Tuning an antibody Fv against a sigma-70 region 4 domain protein

The target is an RNA polymerase sigma-70 region 4 domain-containing protein from an Oscillospiraceae bacterium: MDKQEQKKQYLSAYLLQEAKIERLKRMIDKNPANEKLYKEYIEKSQKIRTEIEEKISAVDDELLSELLFQKYVFGHTLEQVGYIINYSKRQTERLHRKALEKLIL

The starting Fv: VH: QVQLQQSGPELVKPGASVKMSCKASGYTFTDYDIGWVKQRTGQGLEWIGEILTFDGIAYYNEKFKDKATLTADKSSNTAYMQLSSLTSEDSAVYFCARSLSITLNYLAYWGQGTTVTVSS VL: DIELTQSPASLSASVGETVTITCRASGNVNGFLAWYQQKQGKSPQLLVYKASNLADGVPSRFSGSGSGTQYSLKINSLQPEDFGSYYCQHNYDSPNSTFGGGTKLEIK

Backbone model:
Amino acid sequence: MDKQEQKKQYLSAYLLQEAKIERLKRMIDKNPANEKLYKEYIEKSQKIRTEIEEKISAVDDELLSELLFQKYVFGHTLEQVGYIINYSKRQTERLHRKALEKLIL
Amino acid sequence: QVQLQQSGPELVKPGASVKMSCKASGYTFTDYDIGWVKQRTGQGLEWIGEILTFDGIAYYNEKFKDKATLTADKSSNTAYMQLSSLTSEDSAVYFCARSLSITLNYLAYWGQGTTVTVSS
Amino acid sequence: DIELTQSPASLSASVGETVTITCRASGNVNGFLAWYQQKQGKSPQLLVYKASNLADGVPSRFSGSGSGTQYSLKINSLQPEDFGSYYCQHNYDSPNSTFGGGTKLEIK
Repeated sequence: MDKQEQKKQYLSAYLLQEAKIERLKRMIDKNPANEKLYKEYIEKSQKIRTEIEEKISAVDDELLSELLFQKYVFGHTLEQVGYIINYSKRQTERLHRKALEKLIL
Repeated sequence: QVQLQQSGPELVKPGASVKMSCKASGYTFTDYDIGWVKQRTGQGLEWIGEILTFDGIAYYNEKFKDKATLTADKSSNTAYMQLSSLTSEDSAVYFCARSLSITLNYLAYWGQGTTVTVSS
Repeated sequence: DIELTQSPASLSASVGETVTITCRASGNVNGFLAWYQQKQGKSPQLLVYKASNLADGVPSRFSGSGSGTQYSLKINSLQPEDFGSYYCQHNYDSPNSTFGGGTKLEIK
């Protein structure tokens, strides 16, 4: 797996952790006796999200960092990201490759 | 200081291929794009394409997609352009140029040009 | 594809005059437009990027303006070294970055 693909997989975990947190909250409602255990899993998932946010924030170009937030934290398509950052879809694809290159895991 | 040194003039026969080089110095080669521009004698500028030097992904003007091939060698800080199936229409000066910034791909620093002459 | 139309194609002017060159895009380029100067026998040089930003080392007598589909390069108080060819270029919709046809600025 090339480095760009590995970084995409890392970043894609953000929304997976969000879904996991929401599931765990519903499990607390269904099984209140297990609340402590489920809250421990929620805390672990929240730490993963925070780490990803910190890695994105550490990208030393403001535009590239914002692109990664819009794509991987807010779940936008690259076309939608282009609208938000005022770039064409094709320019946004080019910038996405540059953003992944500057991301340090 | 940013410098792009291009390879010398080429005199080639129709139907042949030519590969020219663009050696970069004075900056981190993999942080910036290299664009390529054609200019026929007495005529304007034509954008051929650009290459992202860190991974070698190139973007082409559709007019040049089957004519030009862009590559980059990170170990030598050199970008290359190969032109194939040469005709008299390919006789021109070819410039390489570095992007302005990491994100802005305006052509800020130019090489001196490589002259290609296609003659029978 | 977005095409750029420069006008005029050629222009004669005297040292000390002020000239304006225009570039019209067939579609909105959102200010992603640059201007280049090329003196005869030399490589092009970037003058203006993002419609109105002067590149490093470019004299303040040059200015760019415009938005959407209409852009201009203005040269105040022409100097002898300003004669040559001028090109606009958009890079809004890469990879189809294009140049305008050019404007040749000649001494009158």

Binder residues carry a VH or VL prefix and are numbered sequentially along each chain; unprefixed residues are the target's. Every structure and binding effect described here is computed, not measured.

The site is mainly one helix, rich in positive charge from R90, R94, R97, K98 and K102. Just before it lies the loop N86, Y87 and S88, and nearby sits the hydrophobic L64. VH covers most of the helix, while VL takes its beginning and the loop. Each round tests swaps on the best design so far, the parent.

1. VH F54→W + VH D55→L. In CDR-H2, VH F54 lies against R97, K98 and E101, and VH D55 forms a salt bridge with R97. The pair is predicted to diminish binding sharply. The model no longer places the Fv reliably. Leucine cannot pair with arginine, and tryptophan may be too bulky, but the two effects cannot be separated.

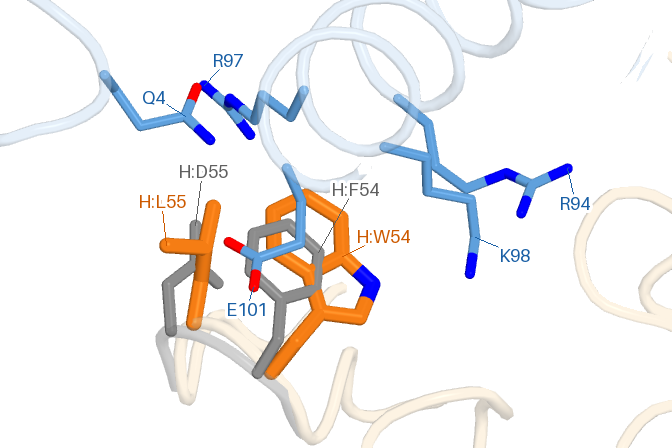
VH F54→W + VH D55→L near R97, K98 and E101, with old side chains gray, new ones orange and target residues blue. Dashes in these pictures mark polar contacts in a single prediction; a bond that most other predictions lack is treated as absent in the text.

2. VH Y59→H + VL F32→I + VL S94→A. The original residues, respectively, graze R97, rest on Y87 and contact Q91. Predicted binding drops. No dependable pose emerges, so I can only suggest that smaller side chains give up useful surface.

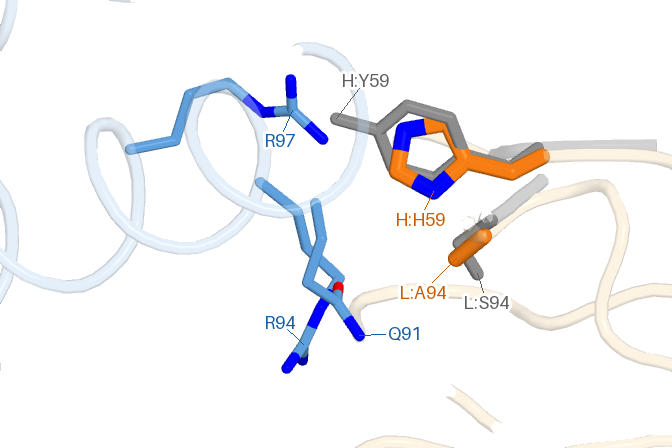
VL S94→A and VH Y59→H, shown with Q91, R94 and R97.

3. VH N105→D + VL Y92→N + VL N96→S. VH N105, in CDR-H3, hydrogen-bonds to Q91 and leans on R94. In CDR-L3, VL Y92 touches S88 and bonds to it through the backbone, while VL N96 brushes R90. This set is predicted to boost binding and becomes the parent. VH D105 keeps both contacts and adds salt bridges to R90 and R94. VL N92 bonds to the backbone of N86 and S88, and VL S96 stays marginal. R90 also gains VH W47, VH Y59 and a salt bridge from VH E50, although a few contacts elsewhere loosen. An acid between two arginines is an attractive explanation, but the loop bonds may matter too.

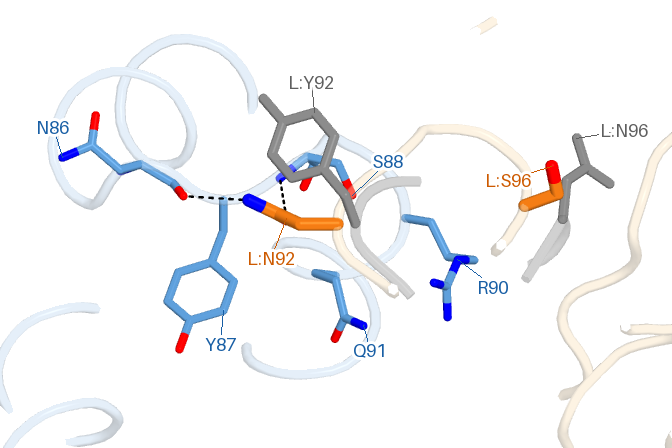
VL Y92→N + VL N96→S beside the target stretch from N86 to Q91.

4. VH L104→I + VL F32→V. VH L104 hardly reaches R94, and VL F32, in CDR-L1, sits against Y87. The swaps are predicted to diminish binding. VH I104 remains peripheral, and VL V32 has no persistent contact. Losing the ring with nothing in return may cost something, though the branched isoleucine could also disturb CDR-H3.

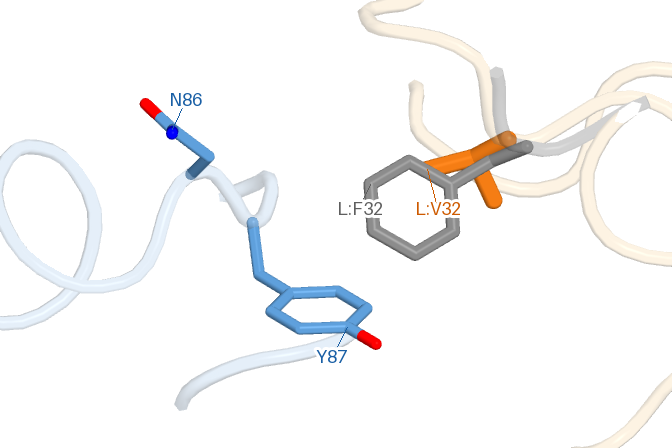
VL F32→V next to N86 and Y87.

5. VH D33→E + VH I57→T + VL P95→D. VH D33, in CDR-H1, bridges both R94 and K98; VH I57 rests on R97; VL P95 makes a backbone hydrogen bond to R90. The model expects weaker binding. VH T57 gains a hydrogen bond to R97, but VH E33 holds only K98 and VL D95 leaves the target. VH T103 trades its contacts with L64 and R94 for L63 and Y87. Reach probably matters as well as charge, since the longer acid misses one partner.

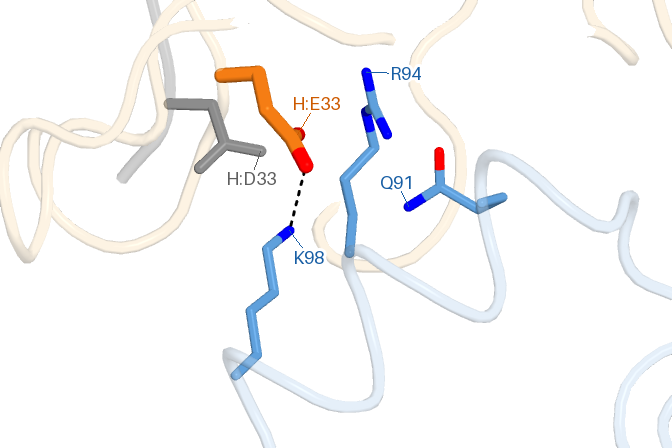
VH D33→E with Q91, R94 and K98.

6. VH I57→E + VL S96→D. The isoleucine contacts R97, and the serine only skims R90. A steep fall in binding is predicted. Neither acid forms a salt bridge: VH E57 merely lies against R97, and VL D96 bonds to R90 through the backbone. The contacts do not explain so large a loss; perhaps unpaired charges are costly to bury.

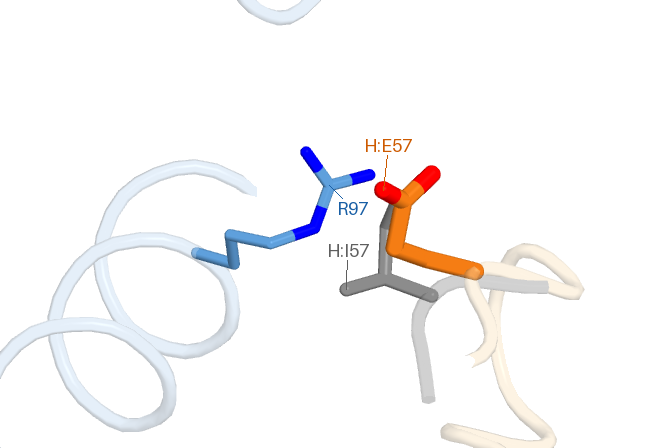
VH I57→E alongside R97.

7. VH I102→M + VL N92→E + VL S96→P. VH I102 has a backbone bond to K98, VL N92 grips the N86–S88 loop, and VL S96 is at the fringe of R90. Together they are predicted to diminish binding. VH M102 adds contact with K102, and VL P96 engages R90, which loses VH W47 and VL P95. VL E92 gives up both loop hydrogen bonds, a plausible cost, as its carboxylate cannot donate them the way an amide can.

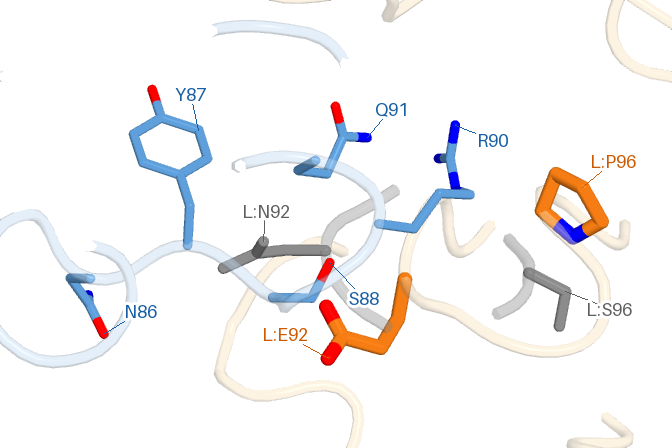
VL N92→E + VL S96→P facing N86, Y87, S88 and R90.

8. VH F54→L + VL N92→D. The phenylalanine spans R97, K98 and E101, and the asparagine bonds to the target loop's backbone. Computed binding is much weaker, and the pose becomes uncertain. Removing either the flat ring or the side-chain hydrogen-bond donor could be responsible.

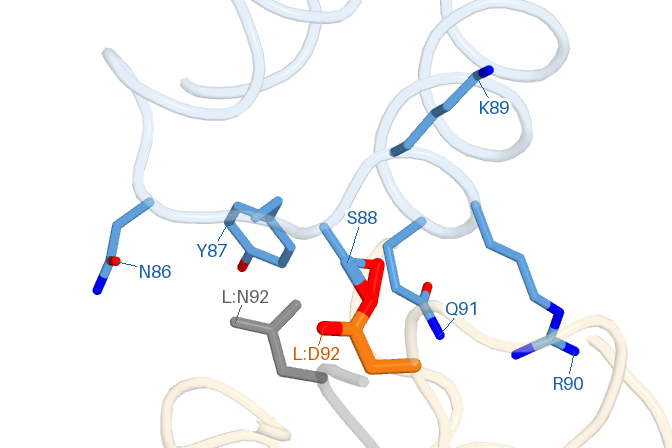
VL N92→D by target residues N86 through Q91.

9. VH E50→W + VH D55→W. These acids pair with R90 and R97, respectively. The change is predicted to diminish binding severely, leaving no trustworthy pose. Two salt bridges are necessarily forfeited, and the large rings may crowd the helix as well.

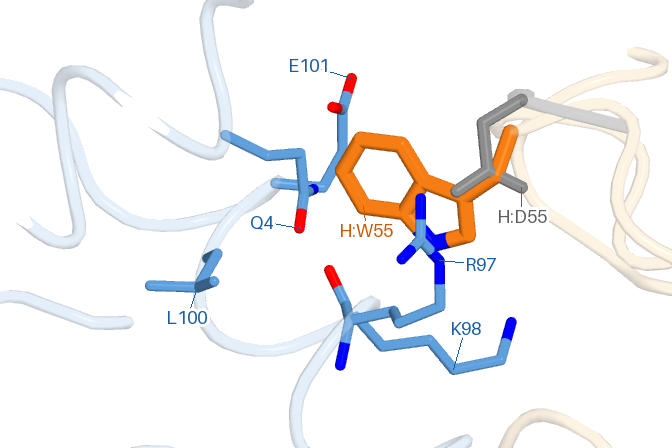
VH D55→W, drawn on the parent's pose, near R97, K98 and E101.

10. VH E50→S + VL S96→D. Both positions face R90, the first through a salt bridge and the second only glancingly. Binding declines in the prediction. VH S50 loses touch with the target, VL D96 remains marginal, and VH W47, VH L52 and VH Y59 each lose an arginine contact. The new acid apparently cannot stand in for the old one.

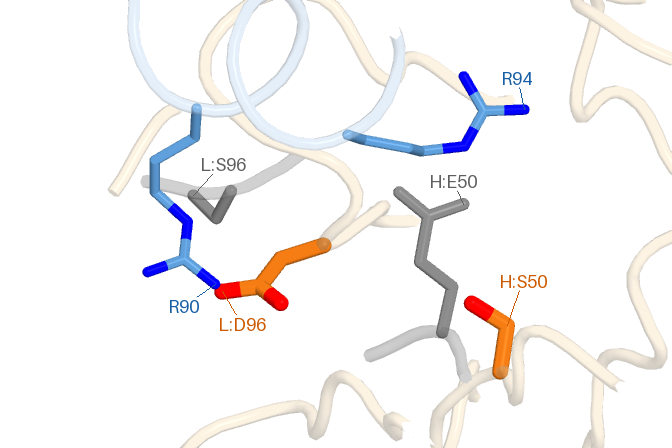
VH E50→S + VL S96→D around R90 and R94.

11. VH I57→T + VH I102→Y. The first isoleucine lies on R97; the second offers just its backbone bond to K98. The pair is predicted to boost binding and is carried forward. VH T57 again hydrogen-bonds to R97. VH Y102 keeps the backbone bond, adds another hydrogen bond to the K98 backbone, and nestles against L64, K98 and K102. A ring suits leucine and the long aliphatic stems of lysines, so tyrosine probably helps, but neither swap is tested alone.

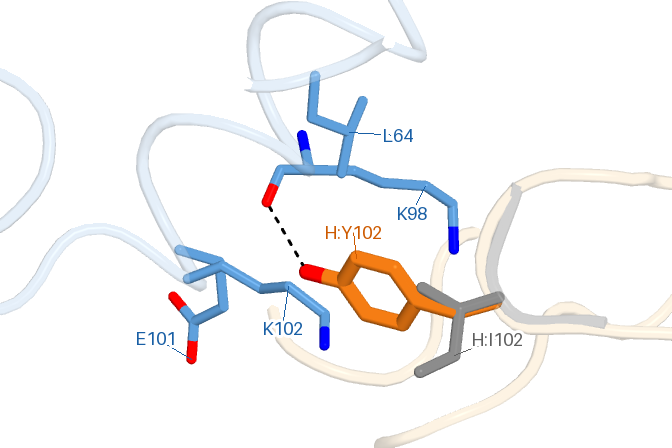
VH I102→Y among L64, K98, E101 and K102.

12. VH F54→I + VH L104→Y. VH F54 covers R97, K98 and E101, whereas VH L104 just brushes R94. Here the prediction is for diminished binding. VH I54 retains only E101, and VH Y104 merely grazes its neighbours. VH T103 gains a bond to D61 but leaves L95, and two hydrogen bonds elsewhere vanish. Isoleucine seems unable to cover the patch that phenylalanine does.

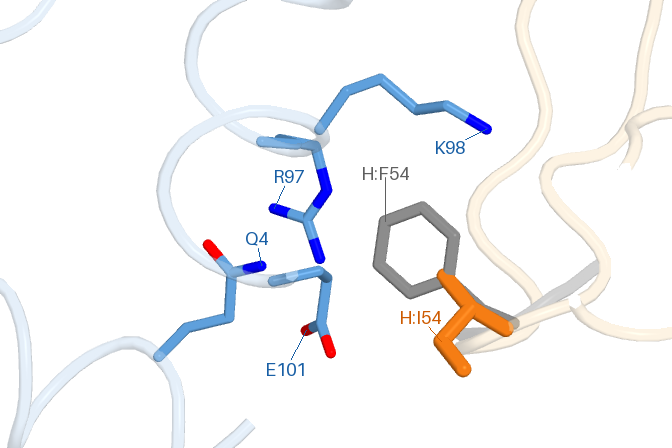
VH F54→I with R97, K98 and E101.

13. VH D33→N + VH L52→Y + VL F32→K. The aspartate bridges R94 and K98, the leucine contacts R94 and R97, and the phenylalanine meets Y87. Predicted binding falls steeply. With no reliable pose to inspect, I suspect charge, since an acid goes and a lysine arrives opposite a basic site; tyrosine's bulk may contribute.

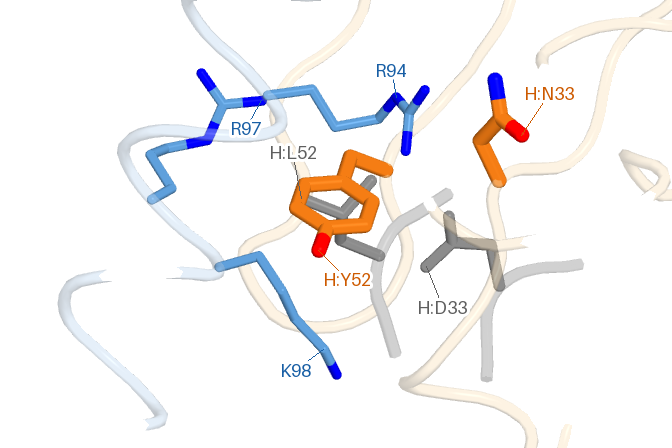
VH L52→Y + VH D33→N opposite R94, R97 and K98.

14. VH A58→T + VL F32→D. VH A58, in CDR-H2, has no lasting target contact, and VL F32 rests on Y87. These swaps are predicted to boost binding, giving a new parent. The contacts do not show why: VH T58 stays off the target, VL D32 scarcely reaches N86, and VH E50 loses a secondary salt bridge to R94. Long-range attraction or a better-shaped CDR-H2 might help. Unlike the impression from round 4, the ring on Y87 looks dispensable.

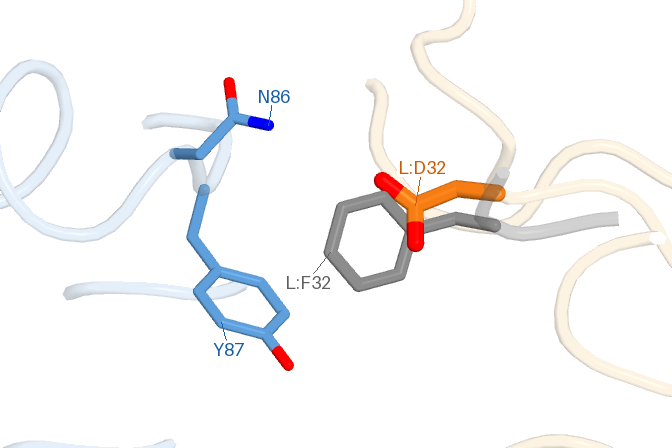
VL F32→D near N86 and Y87.

15. VH Y59→W + VL S96→Y. VH Y59 lies on R90 and R94 and bonds to the R94 backbone; VL S96 is at the edge of R90. The combination is predicted to diminish binding. VH W59 adds contact with E93 but drops the hydrogen bond. VL Y96 stays marginal, while VL D93 and VL S94 lose their bonds to R90. Extra bulk seems a poor exchange for those polar contacts.

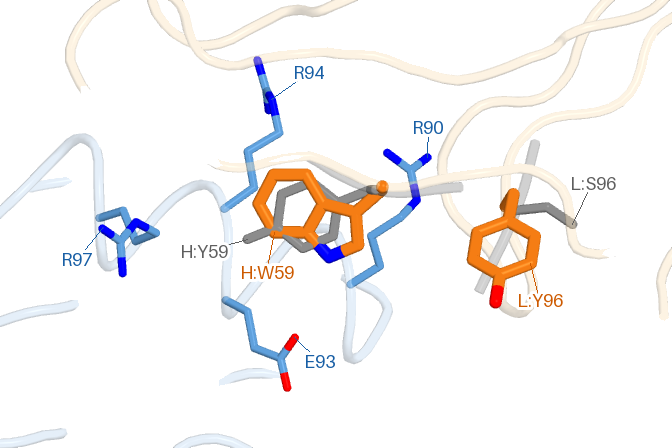
VH Y59→W + VL S96→Y with R90, E93, R94 and R97.

The best design comes from round 14 and carries VH I57→T + VH A58→T + VH I102→Y + VH N105→D + VL F32→D + VL Y92→N + VL N96→S. Its modelled interface is confident, and its predicted binding is far better than at the start.

The final Fv: VH: QVQLQQSGPELVKPGASVKMSCKASGYTFTDYDIGWVKQRTGQGLEWIGEILTFDGTTYYNEKFKDKATLTADKSSNTAYMQLSSLTSEDSAVYFCARSLSYTLDYLAYWGQGTTVTVSS VL: DIELTQSPASLSASVGETVTITCRASGNVNGDLAWYQQKQGKSPQLLVYKASNLADGVPSRFSGSGSGTQYSLKINSLQPEDFGSYYCQHNNDSPSSTFGGGTKLEIK

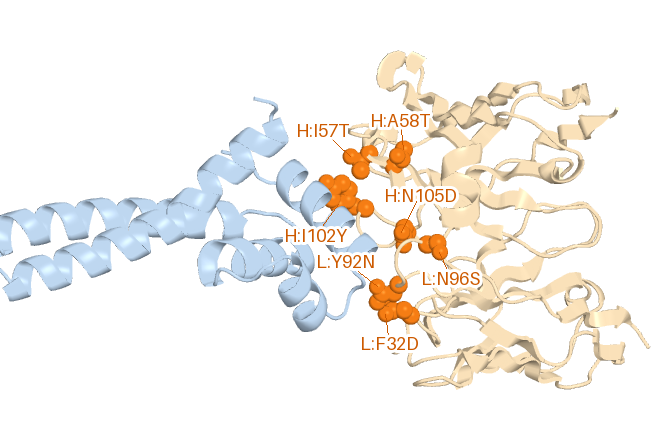
The whole final complex, with the target pale blue, the binder pale orange and side chains that differ from the start as orange spheres.

What does this target want? Bearing in mind that swaps always come in groups, the predictions favor acids placed to pair with its basic helix: VH D33 with R94 and K98, VH E50 with R90, VH D55 with R97, and VH D105 with R90 and R94. Around these they favor rings lying along the long side chains: phenylalanine at VH 54 and tyrosine at VH 59 and VH 102, the last also reaching L64. Small polar residues complete the interface, with VH T57 on R97, VH T103 against L64 and L95, and VL N92 on the N86–S88 loop, where the rest of CDR-L3 adds backbone-mediated bonds around R90.

The predictions argue against removing the paired acids or lengthening VH D33, replacing VH F54, and putting tryptophans into the tested CDR-H2 positions. Nor do they reward negative charge everywhere: variants with acids at VH 57, VL 92, VL 95 or VL 96 all fare worse, whereas one at VL 32 is part of the best design.